Designing a minibinder against ribonuclease VapC

The starting design is a 70-residue minibinder that lays a helix across the surface of the bacterial ribonuclease VapC, with a loop and a second helix reaching to either side.

Starting binder: MSRRYRLRFGFGAPPDEDDFRYSFPYKLLLRRFLRENGLEVEFLTPTEAILDEDQFRRFRRYVREYRRRR

Target: MRRIFLDTSYLQALADERDDLHDRAVAVSESNGFYGGVTTEMVLTELLNALSNRGEYLWQVAIEIVEALRDDPNIEIIPQTTDQFENAIKFYQQRLDKGYSLTDCASMLVMKEQGLWEIMTYDRHFTQEGFNALLRDN

This is the structural model for those sequences.
Amino acid sequence: MRRIFLDTSYLQALADERDDLHDRAVAVSESNGFYGGVTTEMVLTELLNALSNRGEYLWQVAIEIVEALRDDPNIEIIPQTTDQFENAIKFYQQRLDKGYSLTDCASMLVMKEQGLWEIMTYDRHFTQEGFNALLRDN
Amino acid sequence: MSRRYRLRFGFGAPPDEDDFRYSFPYKLLLRRFLRENGLEVEFLTPTEAILDEDQFRRFRRYVREYRRRR
């Protein structure tokens, strides 16, 4: 089964119908058929933080997304570890000129380790590192 | 006894002809449908919902209209 990394921008776009990327996120999900998903606790933390002050509705939707991803047998959520955090910081420092977030760096390292090259994101930073950012190319 | 439909929302699918499987984004669409219509349904898990025949027919119409508007 094809596995695709799920980034914050994708999950956020799904959660909020007023997001400029909402329709694209849904359409790209449908056009790629069935696949398995990989994400990280750092991505889920970022999602929850992003939606925590946008009203009760989006707050509840963010929690429901996390619960649904945790319940789906085709979704792997990579737990946060000290080693992952420290390796992400090291990569972050090595790419100072690129302006990557720590979450981007952690995600890219997970993707390389897992052999994943496709990601549900709009973020061009992933394209710069040679990944296929599916929300940008469809 | 009214007919019940089990809808699954998620990633990956077994190779079968189950008409009641939806990709993950439609789980969030179900939440919107329920809220807008003042409806509640039983969830067996965070990704599996049980709808009666009227709820299912209305949800499928809602999905068709949602796709048309995009």

All structures and binding outcomes here come from computer prediction, and none has been measured experimentally.

The binder's first helix sets F24, P25 and L28 against a nonpolar patch around target L14 and I65, while its K27, R31 and R32 pair with target E64 and E17. In the preceding loop, binder F11 rests against target L6, Y35 and I75. Binder residues 45 to 47 lie near target D71, and the end of the second helix reaches target H22, D23 and E30.

Trial 1 makes the substitution F11D. Besides its side-chain contacts, the phenylalanine forms backbone hydrogen bonds to target D72 and N74. The change is expected to hurt binding. Aspartate keeps only the contact with target Y35, probably because a short, charged side chain suits the nonpolar L6 and I75 poorly.

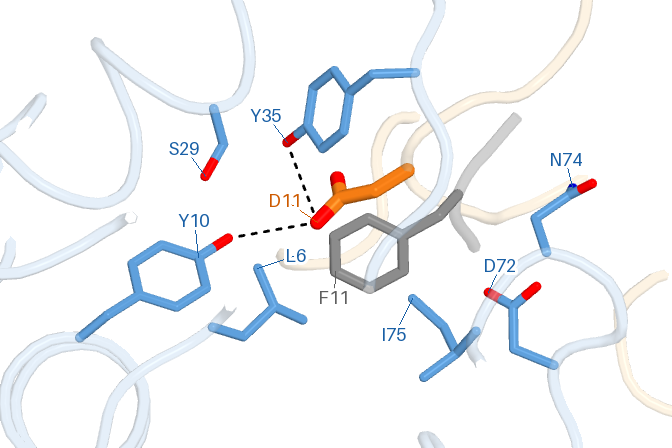
F11D near target L6, Y35 and I75, with the old side chain gray, the new one orange and target residues blue. In every panel, a dashed line is a polar contact in that particular model; only those that persist from model to model count as bonds in the text.

Trial 2 combines F24L and K27H in the first helix. Binder F24 touches target L14, I65, A68 and L69, and binder K27 forms a salt bridge with target E64. Predicted binding is about the same. Leucine retains only target L14 and histidine merely grazes target A68, so the contacts do not explain why the losses are tolerated.

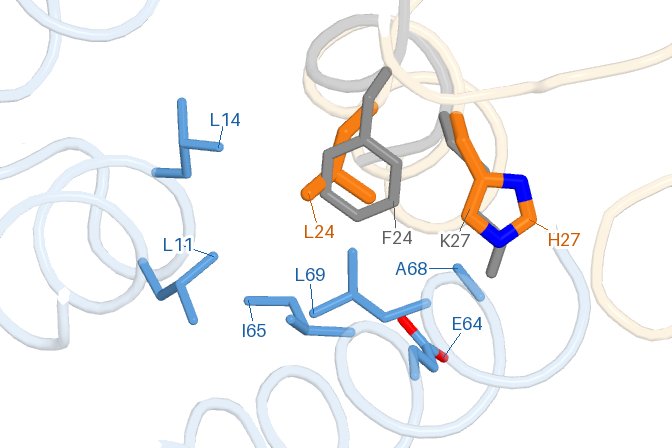
F24L and K27H beside target L14, E64, I65, A68 and L69.

Trial 3 replaces both of those phenylalanines through F11M and F24H, at the target's L6 and L14 patches respectively. This is predicted to diminish binding sharply. The binder has no reliable placement, perhaps because two nonpolar anchors are disturbed at once.

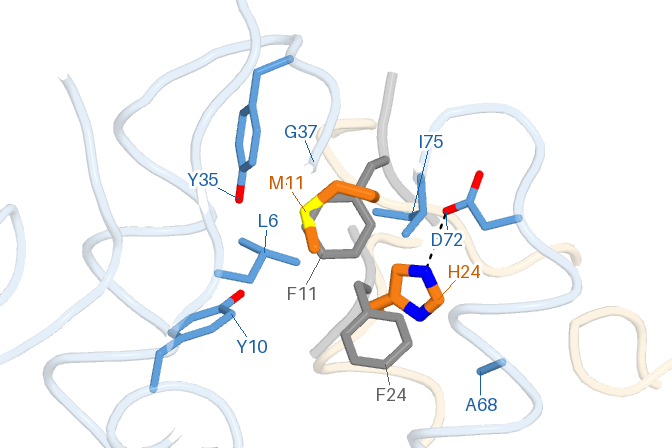
F11M and F24H with target L6, Y35, A68 and I75.

Trial 4 tries G10D, at a loop glycine that just brushes target D72. The substitution is predicted to boost binding, and it becomes the running best. Aspartate itself only skims target D72 and N74, but the neighboring binder F11 now also reaches target I4 and G37. A less flexible loop may seat that ring better.

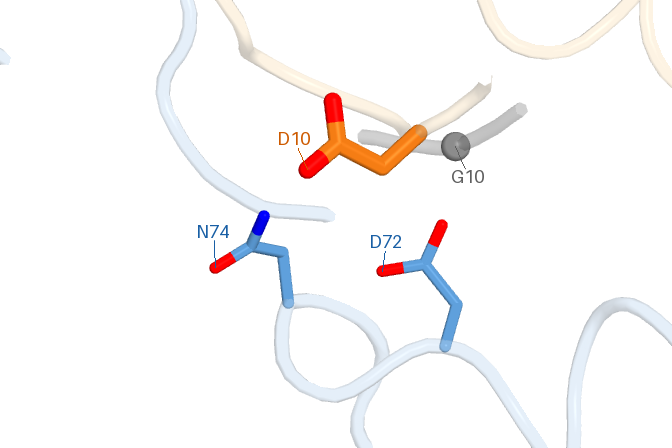
G10D next to target D72 and N74.

Trial 5 brings together F11K, Y26M, R31Q and R70P. Binder F11 occupies its nonpolar site, Y26 hydrogen bonds to target E30, R31 lies against target E64, and R70 pairs with target D23. The set is expected to hurt badly. Lysine leaves the site for target F34, and the other new residues make little or no contact. With so much lost together, the blame cannot be divided.

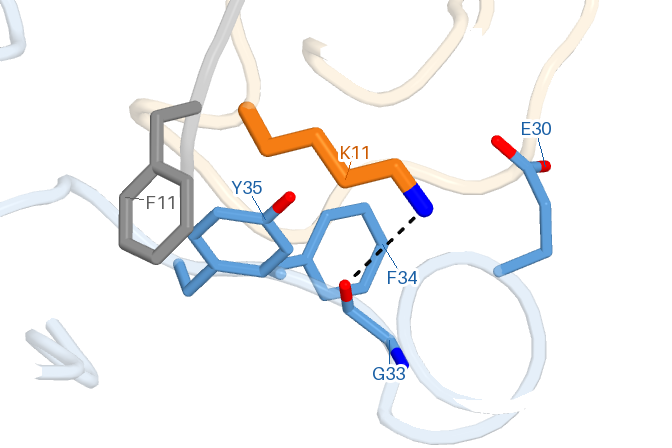
F11K near target G33, F34 and Y35, with the earlier binder overlaid on the new pose.

Trial 6 makes T45S and T47V. Binder T45, in a strand, has no lasting target contact, while T47 rests on target D72. The pair is expected to make little difference. Serine stays clear of the target and valine lightly meets target D71 to P73, suggesting that threonine is not essential at either position.

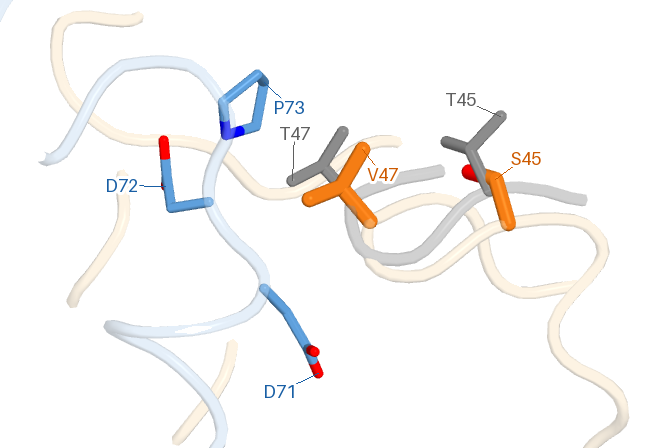
T45S and T47V near target D71, D72 and P73.

Trial 7 tests P46G, at a loop proline lying against target D71. Predicted binding hardly moves. Glycine keeps only a faint contact there, and the gains and losses elsewhere may offset one another.

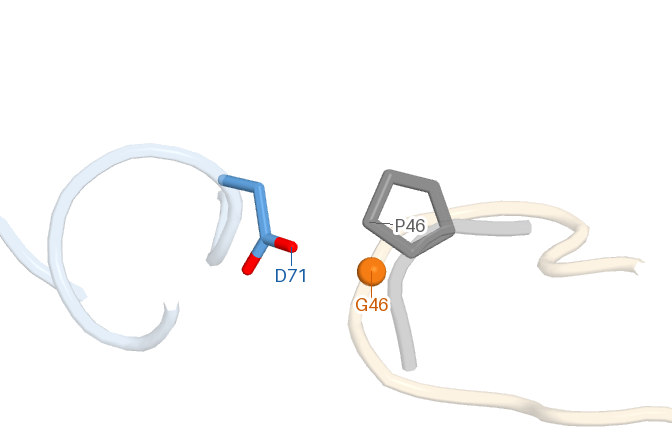
P46G beside target D71.

Trial 8 makes F11K alone, replacing the ring that contacts target I4, L6, G36, G37 and I75. A large drop in binding is predicted. Lysine again ends up against target F34, and the backbone hydrogen bonds to target D72 and N74 disappear. The site appears to reject either charge, and this substitution could by itself account for trial 5.

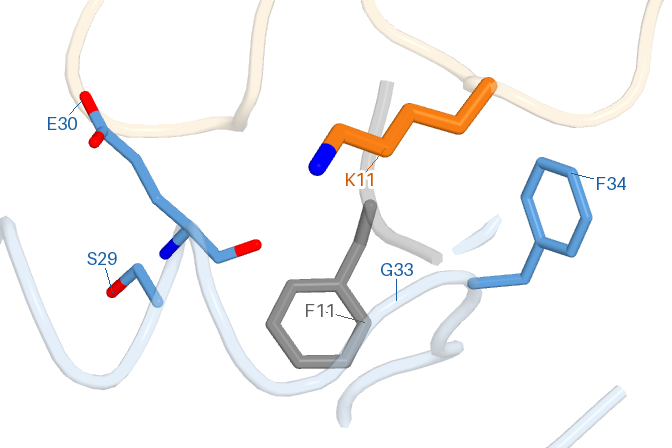
F11K near target E30, G33 and F34, with the earlier binder overlaid on the new pose.

Trial 9 joins P25L to T45S, P46G and T47V. Binder P25 touches target L14, V26 and S29, while P46 and T47 touch target D71 and D72. Together they are expected to help, and all four enter the running best. Leucine contacts only target V26, and valine settles against target D72 and P73. Binder S23 gains a hydrogen bond to target E30, and binder K27 engages target A68 and D72. The substitutions at 45 to 47 were neutral in trials 6 and 7, so the gain may come from leucine or from the combination.

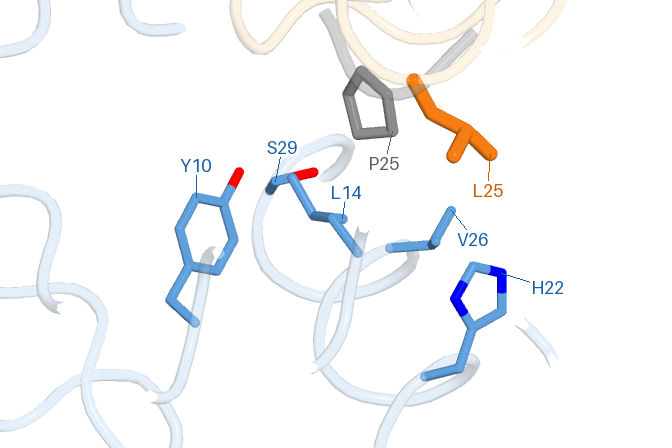
P25L among target L14, H22, V26 and S29.

Trial 10 makes L25I and G46P, where the leucine touches target V26 and the glycine grazes target D71. The pair is predicted to diminish binding. Isoleucine turns to target L14 and proline leans on target D71, but the hydrogen bonds just gained by binder S23 and K27 are lost. Either substitution might disturb that arrangement.

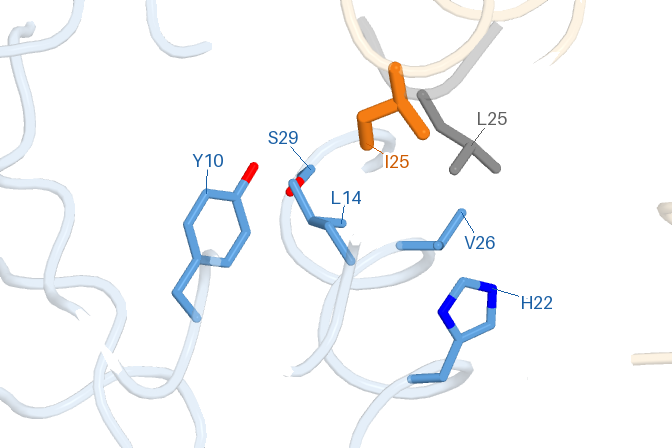
L25I among target L14, H22, V26 and S29.

Trial 11 introduces S23P and L25P. Binder S23, just before the first helix, hydrogen bonds to target E30, and L25 still touches target V26. These are expected to hurt considerably. The binder shifts, and although P25 recovers target L14 and S29, P23 scarcely reaches target E30. Proline lacks serine's hydroxyl and restricts the backbone, either of which could matter at the helix entrance.

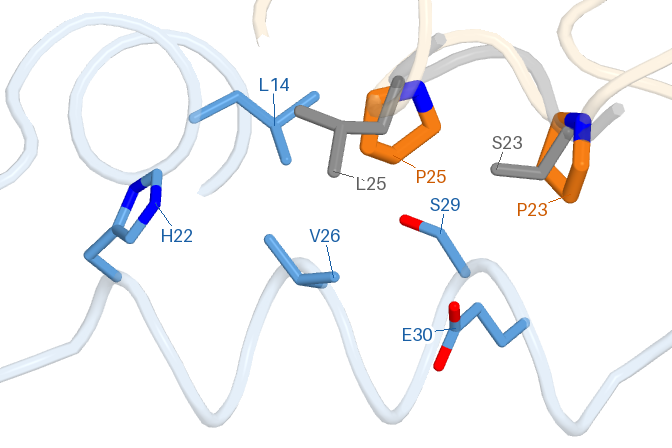
S23P and L25P near target L14, V26, S29 and E30.

Trial 12 pairs L25P with K27G. The leucine contacts target V26, while the lysine hydrogen bonds to the backbone of target A68 and forms salt bridges with target D71 and D72. This combination is predicted to boost binding and is carried forward. The binder shifts here too, with P25 against target L14, V26 and S29, G27 making no lasting contact, and F11 gaining a backbone hydrogen bond to target D72. Removing lysine may allow a better overall fit. The result also points to S23P as the likelier problem in trial 11, though not simply through the lost serine hydrogen bond, which disappears here as well.

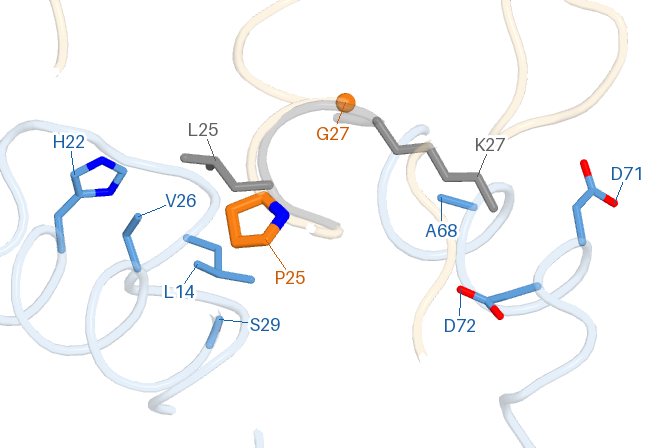
L25P and K27G with target L14, V26, S29, A68, D71 and D72.

Trial 13 makes F11L and R70K. Binder F11 now touches target L6, D72 and I75, and R70 lies along target D23 and V26 while pairing with target E30. The prediction is for much diminished binding. Leucine keeps target L6 and I75, and lysine keeps the salt bridge but loses its other contacts. Preserving nonpolar character and charge is apparently not enough, although either substitution could be responsible.

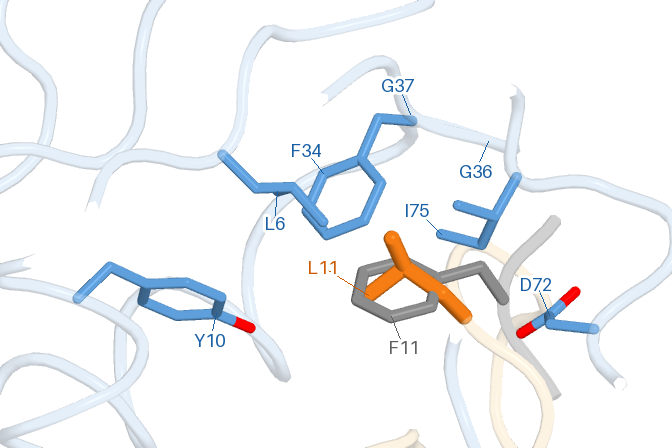
F11L near target L6, Y10, D72 and I75.

Trial 14 combines F9L, D10N, L28V and R31Y. Binder F9 has no lasting contact, D10 hydrogen bonds to target N74, L28 touches target L14 and I65, and R31 pairs with target E64. The group is expected to hurt greatly. No dependable pose emerges. A shorter side chain at 28 and the loss of charge at 31 are plausible causes, but neither is isolated.

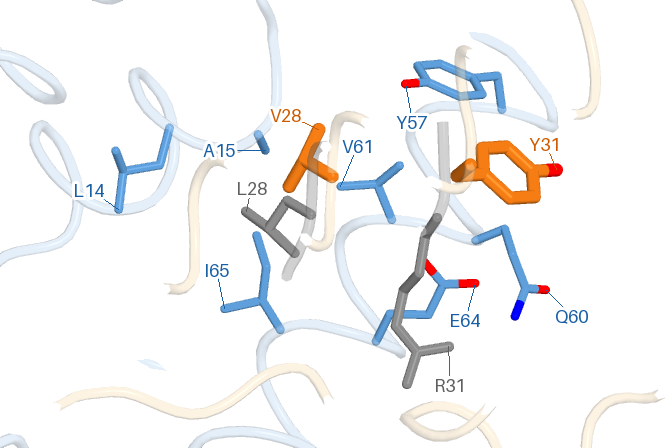
L28V and R31Y near target L14, V61, E64 and I65.

Trial 15 makes F11Y, S23G, R32Q and S45V. Binder F11 sits by target L6 and I75, S23 touches target E30, R32 pairs with target E17, and S45 touches target D71. Binding is predicted to diminish steeply. Tyrosine stays in the site and hydrogen bonds to target Y10, while glutamine trades the salt bridge for hydrogen bonds to target E17 and Y57. Contacts fade at binder positions 23 and 45, and binder R31 loses its salt bridge to target E64. These scattered losses may outweigh the new bonds.

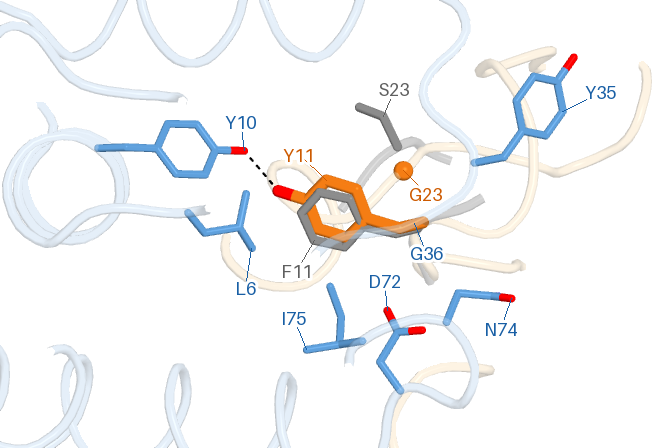
F11Y and S23G with target L6, Y10, Y35 and I75.

Trial 16 tries P14L, R31Q, S45R and R67W. Binder R31 pairs with target E64 and S45 touches target D71, whereas P14 has no lasting contact and R67 only brushes target E30. This set is expected to hurt severely. The binder's position becomes uncertain, leaving no contacts to interpret. As in trials 5 and 14, R31 is removed alongside other changes, so its importance is only suggested.

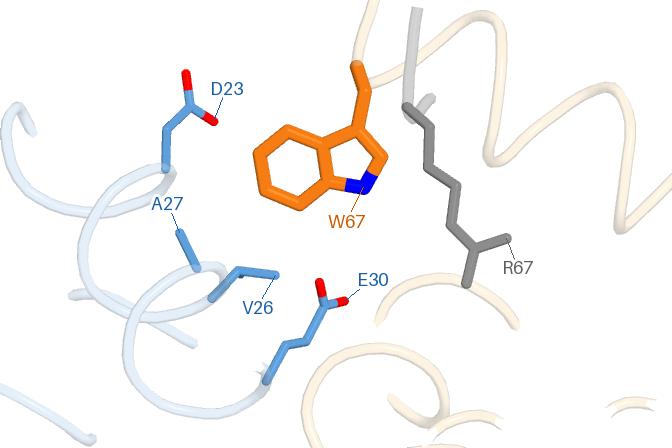
R67W near target D23, V26, A27 and E30.

Trial 17 makes D10E and P15Q in the loop. Binder D10 hydrogen bonds to target N74 but sits close to the like-charged target D72, and P15 makes no lasting contact. Binding is predicted to stay about level. Glutamate moves against target P73 and glutamine hydrogen bonds to target E30, perhaps just compensating for the lost bond to N74.

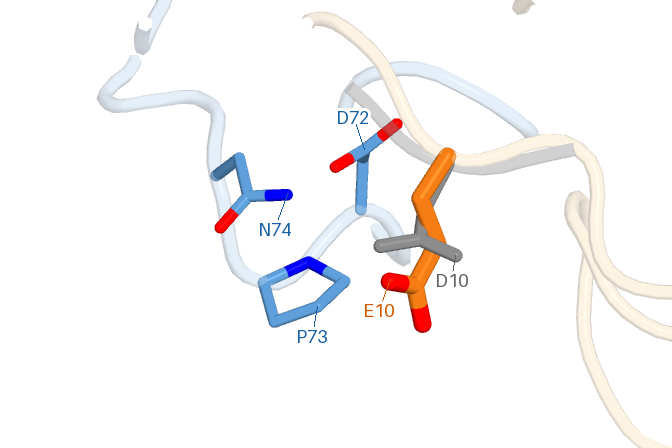
D10E beside target D72, P73 and N74.

Trial 18 combines D10F and A13E, replacing that same aspartate by target D72 and N74 and an alanine with no lasting contact. The pair is expected to help and becomes the running best. Phenylalanine rests on target P73, while glutamate lies against target F34 and takes over hydrogen bonding to target N74. The loop plausibly benefits from keeping that bond while shedding the repulsion from target D72, though the two contributions cannot be separated.

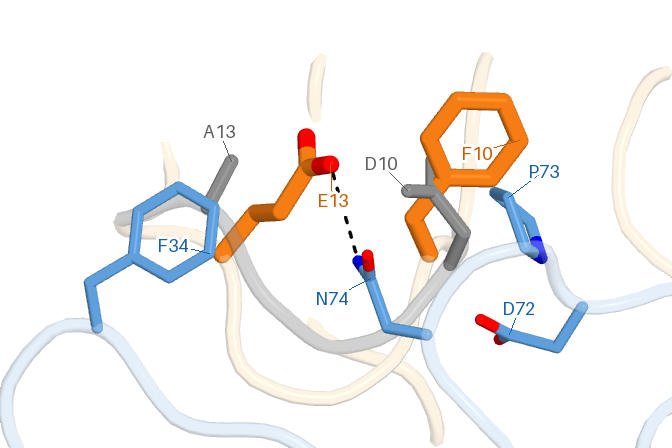
D10F and A13E with target F34, D72, P73 and N74.

The best design overall is the one from trial 18, which carries G10F, A13E, K27G, T45S, P46G and T47V relative to the start. Its modelled interface is confident, and it is predicted to bind far better than the starting design.

Final binder: MSRRYRLRFFFGEPPDEDDFRYSFPYGLLLRRFLRENGLEVEFLSGVEAILDEDQFRRFRRYVREYRRRR

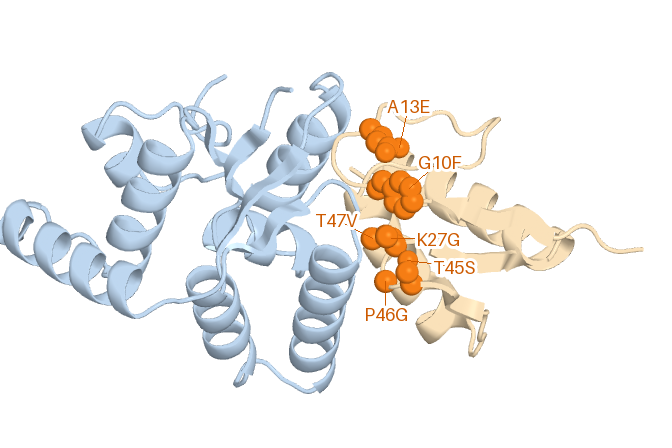
The final complex, with the target pale blue, the binder pale orange and side chains that differ from the start as orange spheres.

Against this target, the predictions most clearly favor phenylalanine at binder position 11, seated by target L6, Y35 and I75. Either charge there is expected to hurt, and methionine, leucine and tyrosine each appear only in combinations that fare much worse. Around it, the favored loop has an aromatic residue at 10 against target P73 and a glutamate at 13 reaching target N74.

The best design also covers the target L14 patch with nonpolar binder residues F24, P25 and L28, though leucine is tolerated at 24 and 25 in some combinations. It keeps arginines at 31, 32 and 70 facing target E64, E17, D23 and E30, and every set that removes one is predicted to bind much worse, although none is tested alone. Lysine at 27 appears dispensable, and small residues at 45 and 46 with valine at 47 suit the surface around target D71. The predictions argue for caution with proline at 23 and against changing several anchoring side chains at once.